The target is a CheW-like domain-containing protein from unclassified Deltaproteobacteria.

Target sequence: MIQFFYRRPKFPVLCDVQGVLIGAGTPRQFSDAIGSIKLPAGGHLPLIDAAAEGWTLVVDYMTVSPLTSKKRWTKKEVIAVFNGSKTARRAGLEYPLRSLSSKRFDRILRDIVKLVLNANKLVERDRAT

Starting nanobody binder, numbered sequentially: QVQLVESGGGLVQAGGSLRLSCAASGSISSIYATGWYRQAPGKQRELVAVIFDKGTTLYADSVEGRSTISSDNAKNTVYLQLSSLKPEDTAVYYCNANTGRSSLTADGGGYWGQGTQVTVSS

Folding the sequences together gives this model.
């Protein structure tokens, strides 16, 4: 369902859907997660990849494009996206801002995606009960 | 089959403007998106702007605020208006018409023009 215009992001990826985060380790996992939720019509949603490159999910075309207003992300910026998200706040989670020089960006993103996936499972379980 | 012809390149002074054109012919009804790309000497080719078949437009950060992509359906032509040109904008500019909606690859389908040179002098 999800298409990649021109080239693909380096997985895992993190997509910000108006403060609700979607994390995915593979293109199929991302397509399934995005296709199962209601997205804002006409939305241009930011997506961050493991290489710290910014992308745009074009909702009307279900297409991930390398064209974006924010091409590069720092470690502090992606952590701020997670810590300020509805996903993190609802789960009571925070990713620490210290010792960043000892971690590469891709490790921080993988950690955050793992936290997002676990947080989203907890929310889905609560709704089913 | 789709054929693309770029035009409008040339030499321009910094601060100037150019309008690039990409005229399409052949099986054009299948075009999903038309993109403008550029490649400067010694650099990788980069996507600059795209216009989708329903009119959605996206721009690279490097040209946002200084470029406009548009289409004239009567002429089957997509334009890239560049303004406030900088020496860093010097490149060969290519257009690409993508016809796939359901399956795109990283180097995916579509048709390329031959390119038009833009040279911005300081």
């Amino acid at each position: 369902m999800i298409q990649f215009f021109y080239r693909r992001p380096k997985f895992p990826v993190l997509c910000d859907v108006q403060g609700v985060l979607i994390g995915a380790g593979t293109p199929r996992q991302f397509s399934d997660a995005i296709g199962s939720i209601k997205l804002p019509a006409g939305g241009h949603l930011p997506l961050i990849d493991a290489a710290a490159e910014g992308w745009t999910l074009v909702v009307d075309y279900m297409t991930v494009s390398p064209l974006t207003s924010k091409k590069r992300w720092t470690k502090k910026e992606v952590i701020a996206v997670f810590n300020g998200s509805k996903t993190a706040r609802r789960a009571g989670l925070e990713y620490p801002l210290r010792s960043l020089s000892s971690k590469r960006f891709d490790r921080i993103l993988r950690d955050i995606v793992k936290l997002v996936l676990n947080a989203n499972k907890l929310v889905e379980r609560d709704r089913a009960t | 089959q789709v054929q693309l012809v770029e035009s409008g390149g040339g030499l321009v002074q910094a601060g100037g403007s150019l309008r690039l054109s990409c005229a399409a012919s052949g099986s054009i009804s299948s075009i999903y998106a038309t993109g403008w790309y550029r490649q400067a000497p010694g650099k990788q080719r980069e996507l600059v702007a795209v216009i989708f078949d329903k009119g959605t437009t996206l721009y690279a950060d490097s040209v946002e605020g200084r470029s406009t992509i548009s289409s004239d359906n009567a002429k089957n032509t997509v334009y890239l208006q560049l303004s406030s040109l900088k020496p860093e904008d010097t490149a060969v500019y290519y257009c690409n018409a993508n016809t796939g909606r359901s399956s795109l690859t990283a180097d995916g389908g579509g048709y390329w023009g031959q390119g038009t040179q833009v040279t911005v002098s300081s």

All structures and binding effects described here are computed, not measured.

## Design 1: D53F/L104D

Binder D53 (CDR2) hydrogen-bonds to target Y61, while binder L104 (CDR3) rests against target F4 and F5. Is D53F/L104D a weaker or stronger partner?

Result: Weaker, the prediction suggests, so the starting sequence remains the parent. No reliable pose emerges. Removing a hydrogen-bonding group and placing charge beside aromatic rings could each contribute.

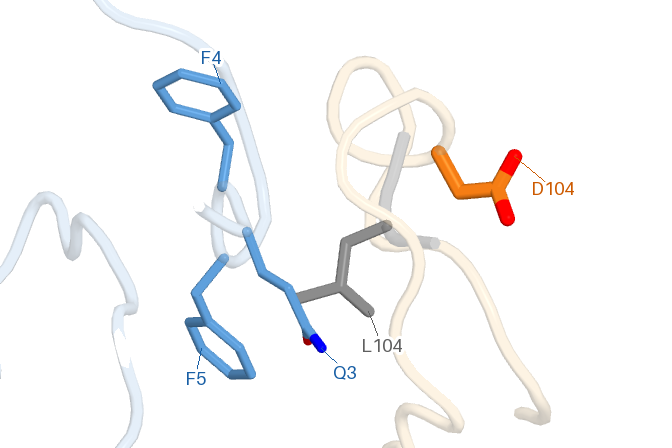
L104D beside target Q3, F4 and F5, with the old side chain gray, the new one orange and target residues blue. Each close-up shows one of several predicted models, with close polar atoms joined by dashes; some don't hold up in repeat predictions, and the text doesn't count them.

## Design 2: K54R

Binder K54 (CDR2) makes a backbone hydrogen bond with target Y61. Should K54R go into affinity maturation?

Result: Optional; predicted binding hardly changes, and the parent stays. Arginine keeps that bond, adds packing and hydrogen bonding with Y61, and bonds to the target D60 backbone. These extra contacts bring no evident gain.

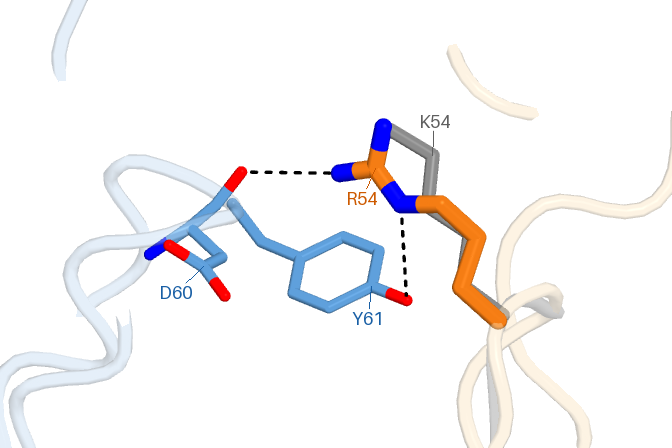
K54R with target D60 and Y61.

## Design 3: A33I/T105D/D107P

Binder A33 (CDR1) grazes target F5. In CDR3, T105 grazes target Y6 and D107 has no steady partner. With A33I/T105D/D107P, would binding remain the same?

Result: No, it is predicted to increase greatly, making this the parent sequence. I33 meets target F5 and P107 meets Y6. D105 lies against target F4, bonds to it backbone to backbone, and forms a salt bridge with target R8. Binder L104 gains a backbone bond with Y6. CDR3 seems to pair with the target like a strand, perhaps stiffened by proline, though the substitutions' shares are unknown.

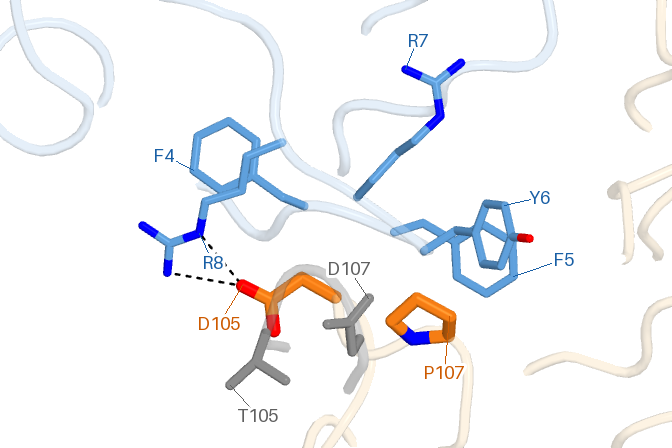
T105D/D107P along target F4 through R8.

## Design 4: I33V/K54R

Binder I33 sits against target F5, and binder K54 bonds through its backbone to target Y61. Is I33V/K54R a weaker or stronger partner?

Result: Weaker, by prediction, so it is dropped. V33 still reaches F5, and R54 repeats its earlier contacts. Since K54R alone was neutral in the earlier parent, the likelier cause is valine filling less space beside F5.

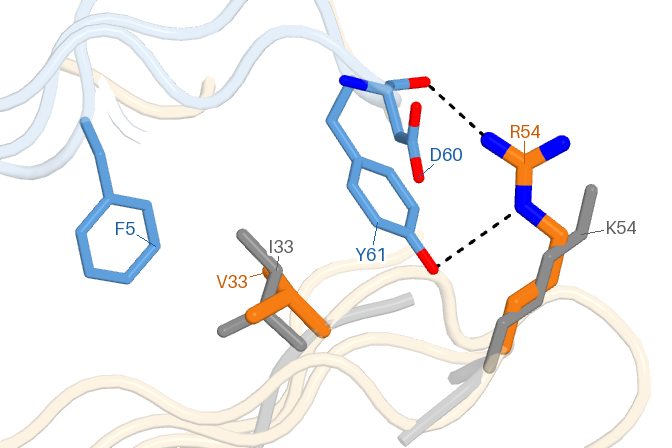
I33V/K54R with target F5, D60 and Y61.

## Design 5: Y32P/F52Y/R101H

Binder Y32 (CDR1) and F52 (CDR2) both lean on target Y61, and binder R101 (CDR3) on target Q3. Should Y32P/F52Y/R101H go forward?

Result: No; it severely undermines predicted binding, and the complex cannot be placed with confidence. Proline removes a ring and constrains CDR1, tyrosine adds a hydroxyl, and histidine shortens the reach toward Q3. Any could be responsible.

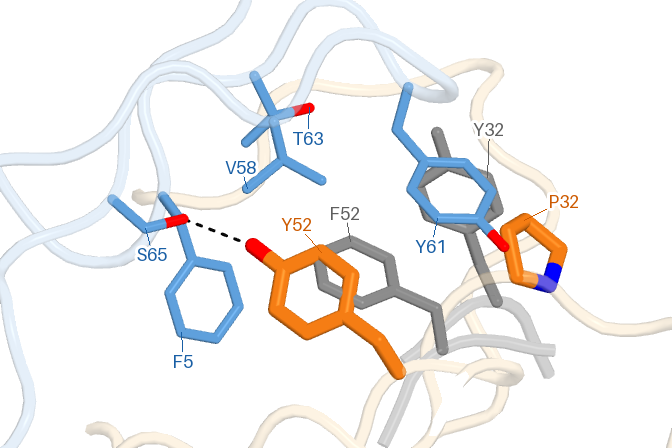
Y32P/F52Y near target F5, V58 and Y61.

## Design 6: Y59N

Binder Y59 (CDR2) only brushes target L67 and T68. If Y59N were the only difference from the parent sequence, would binding remain the same?

Result: Yes, approximately, in the prediction, and the parent is retained. Asparagine makes the same faint contacts, suggesting that the ring contributes little here.

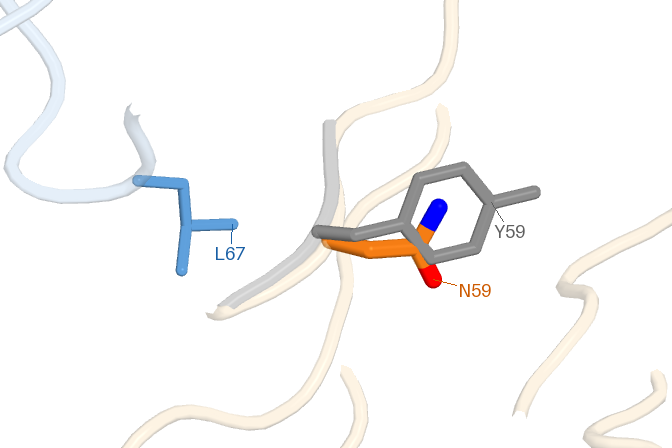
Y59N near target L67.

## Design 7: K54R/A106Y

Binder K54 has its backbone bond to target Y61, and binder A106 (CDR3) scarcely reaches target Y6. Is K54R/A106Y a weaker or stronger partner?

Result: Stronger, the prediction says, and it becomes the parent. R54 keeps the bond, lies against Y61 and bonds to the target D60 backbone, while binder L47 gains contact with target P66. Y106 remains marginal. As K54R alone was neutral earlier, the contacts do not clearly explain the gain.

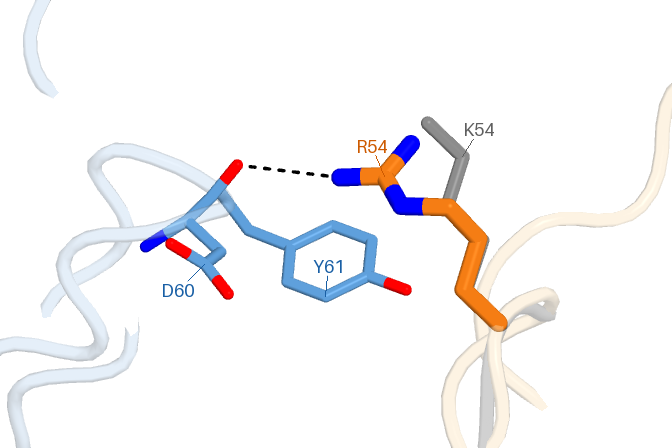
K54R beside target D60 and Y61.

## Design 8: N98R

Binder N98 (CDR3) makes only glancing contact with target F5. Should N98R go into affinity maturation?

Result: Yes; it boosts predicted binding and joins the parent sequence. R98 settles against F5, although binder L104 loses its contact with that ring. Arginine's length and flat, positively charged tip probably suit the aromatic face.

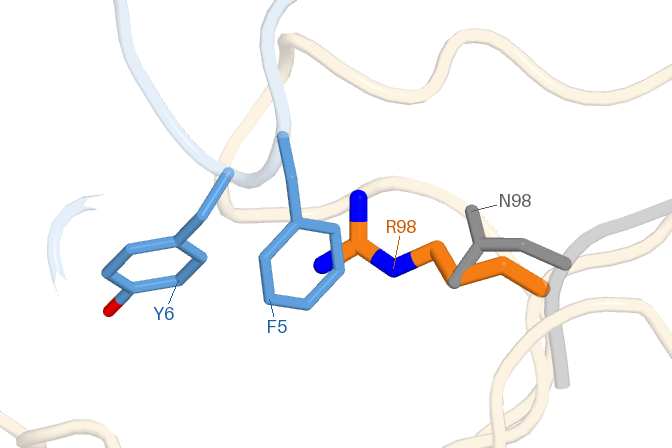
N98R with target F5 and Y6.

## Design 9: G55E/R98L/P107N

Binder G55 (CDR2) skims target Y61, while binder R98 and P107 cover target F5 and Y6, respectively. With G55E/R98L/P107N, would binding remain the same?

Result: No, it is predicted to fall sharply, so the parent stands. L98 still meets F5, but E55 and N107 only skim Y61 and Y6. Binder R101 gains a backbone bond to target Q3, while R54 loses its backbone bond to Y61 and D105 its packing against target F4. Replacing glycine and proline may disturb both loops.

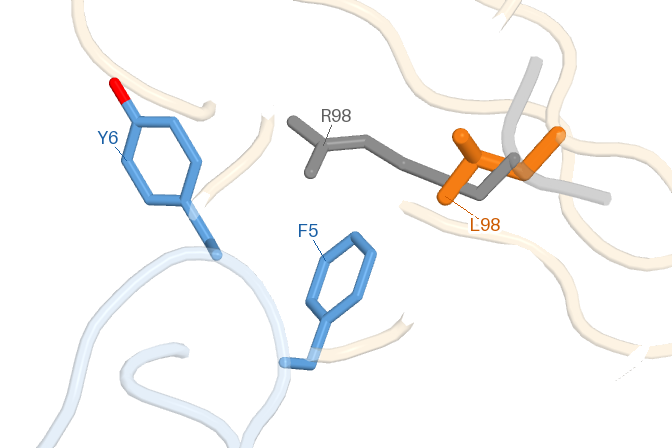
R98L with target F5 and Y6.

## Design 10: Y106S

Binder Y106 has minimal contact with target Y6. Is Y106S a weaker or stronger partner?

Result: Apparently neither, in the prediction, so Y106 stays. Serine is equally peripheral, suggesting that this position does not need a large ring.

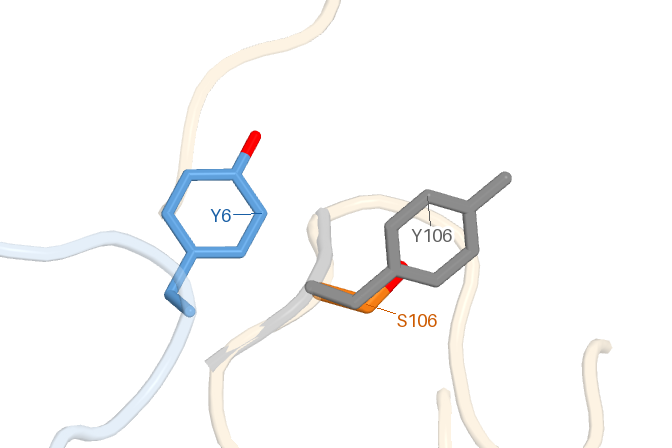
Y106S near target Y6.

## Design 11: L58Y/Y106F

Binder L58 (CDR2) nestles against target V58 and L67, while binder Y106 grazes target Y6. Should L58Y/Y106F go forward?

Result: No; predicted binding suffers badly, with no dependable pose. Because position 106 tolerates even serine, suspicion falls on L58Y, whose rigid ring may crowd a site that fits leucine.

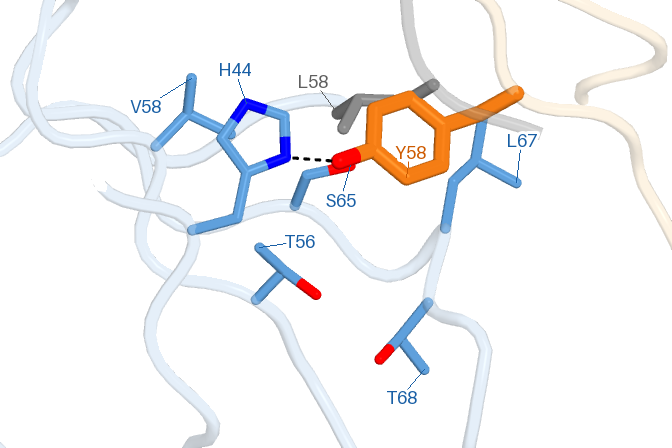
L58Y among target H44, V58 and L67.

## Design 12: Y32W/R98F/Y106R

Binder Y32 contacts target Y61, R98 contacts target F5, and Y106 brushes target Y6. With Y32W/R98F/Y106R, would binding remain the same?

Result: No, a large decrease is predicted, and the parent is kept. W32 and F98 retain their partners, but R106 has no steady one. Binder L104 regains F5, and binder T56 loses Y61. These shifts do not readily explain so large a drop, though touching the same residue evidently need not mean fitting equally well.

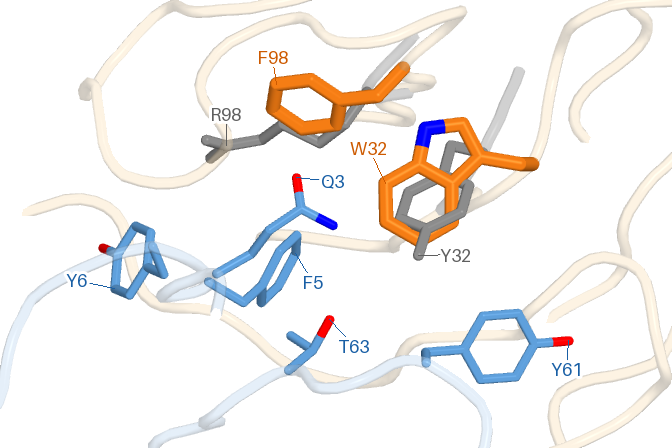
Y32W/R98F near target F5, Y6 and Y61.

## Design 13: L58G/P107S

Binder L58 fits against target V58 and L67, and binder P107 against target Y6. Is L58G/P107S a weaker or stronger partner?

Result: Much weaker, by prediction, and it is set aside. No trustworthy pose is found. Glycine would leave a hydrophobic patch uncovered, and serine could loosen CDR3; either or both may matter.

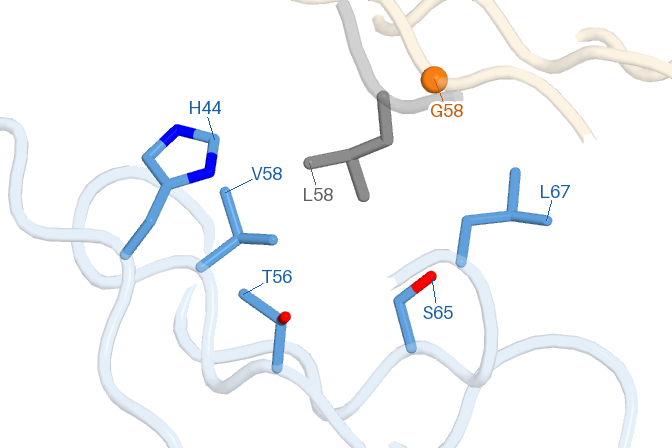
L58G among target H44, V58 and L67.

## Design 14: I31F/S103G

Neither binder I31 (CDR1) nor S103 (CDR3) steadily contacts the target. Should I31F/S103G go into affinity maturation?

Result: Yes; predicted binding improves, giving a new parent sequence. Neither new residue holds a contact either. However, binder L58 gains target H44, L104 regains target F5, and R101 makes a backbone bond to target Q3, while binder T56 loses target Y61. The benefit is probably indirect, perhaps through loop shape.

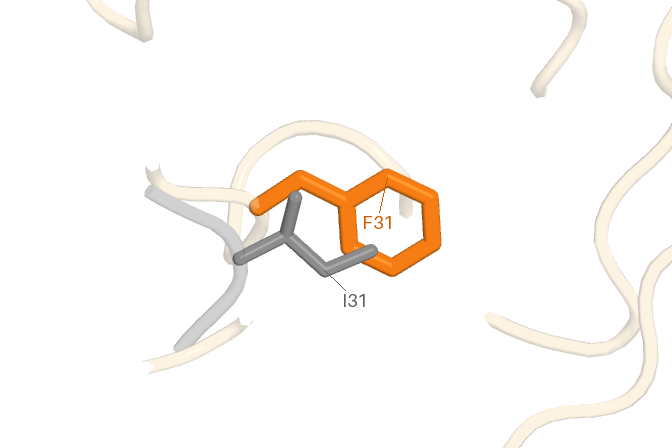
I31F, with no target residue close enough to draw.

## Design 15: D53V/L58Y/P107Y

Binder D53 hydrogen-bonds to target Y61, L58 touches target H44, V58 and L67, and P107 touches target Y6. With D53V/L58Y/P107Y, would binding remain the same?

Result: No, it is predicted to drop steeply, leaving the parent unchanged. The pose becomes uncertain. Valine's side chain cannot hydrogen-bond, and the tyrosines may be too bulky, but no single cause can be isolated.

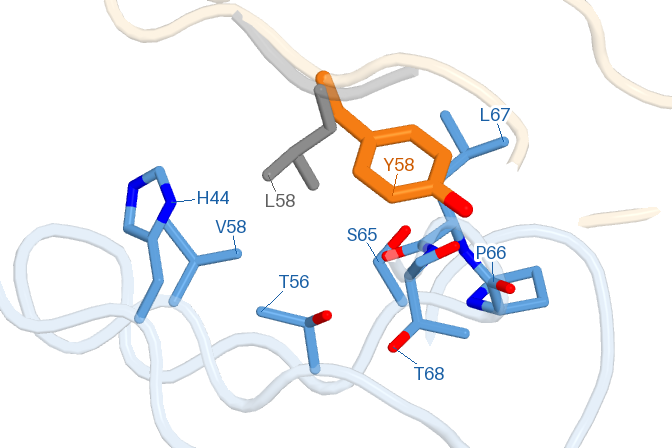
L58Y, laid onto the earlier design's pose, among target H44, V58 and L67.

## Design 16: Y32S/Y59L

Binder Y32 rests on target Y61, while binder Y59 skims target L67 and T68. Is Y32S/Y59L a weaker or stronger partner?

Result: Far weaker, the prediction indicates, so it is not kept. S32 has no steady contact, L59 remains peripheral, and binder R101 loses its backbone bond to target Q3. Since position 59 tolerated asparagine, losing the Y32 ring is the likelier cause.

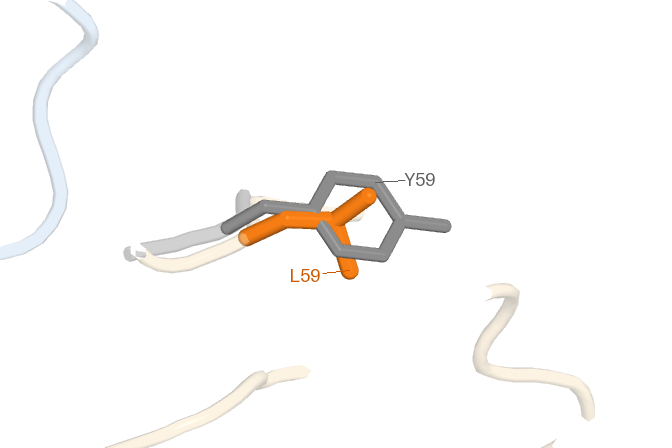
Y59L, with no target residue close enough to draw.

## Design 17: F52I

Binder F52 lies against target Y61. Should F52I go forward?

Result: No; it weakens predicted binding. I52 still touches Y61, but binder D53 trades its hydrogen bond with Y61 for simple packing, and binder R54 loses its bonds with target D60 and Y61. The flat phenyl ring may hold these loops in position for bonding.

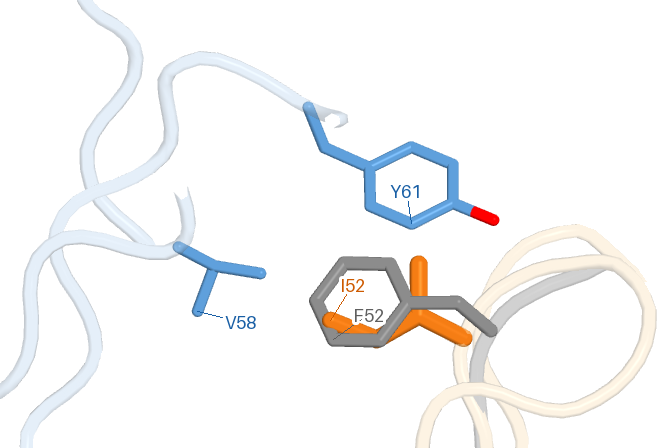
F52I with target V58 and Y61.

## What the predictions favor

Design 14 is the best overall, with a confidently modelled interface and far stronger predicted binding than the start. It carries I31F/A33I/K54R/N98R/S103G/T105D/A106Y/D107P.

Final sequence: QVQLVESGGGLVQAGGSLRLSCAASGSISSFYITGWYRQAPGKQRELVAVIFDRGTTLYADSVEGRSTISSDNAKNTVYLQLSSLKPEDTAVYYCNARTGRSGLDYPGGGYWGQGTQVTVSS

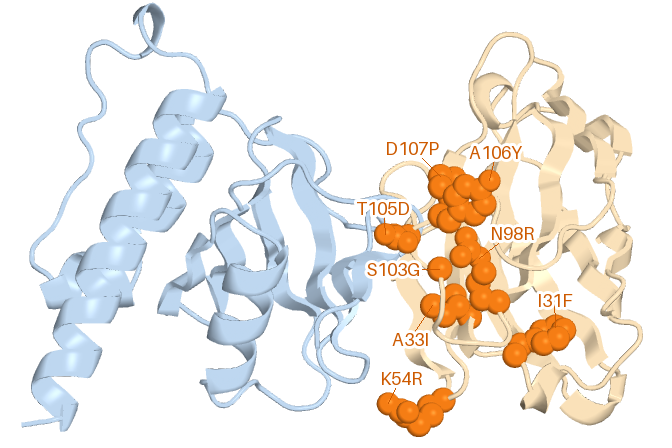
The final complex, with the target pale blue, the binder pale orange and substituted side chains as orange spheres.

Along target Q3 to R8, the predictions favor covering the aromatic rings and pairing with the backbone. Binder I33, R98 and L104 surround target F5 with hydrophobic bulk and a positive charge, while compact P107 and framework Y37 meet target Y6. Binder R101, L104 and D105 supply backbone bonds, and acidic D105 complements target R8.

At target Y61, they favor aromatic binder Y32 and F52, with polar D53 and R54 providing hydrogen bonds. Around target L67, they favor medium-sized aliphatic side chains: binder L47, V50 and L58. Binder positions 59 and 106 appear more tolerant.

The predictions argue against removing the ring at binder position 52 and, probably, shrinking positions 32 or 33. Replacing binder D53, L58, R98 or P107 also looks risky, although each was replaced only alongside other substitutions.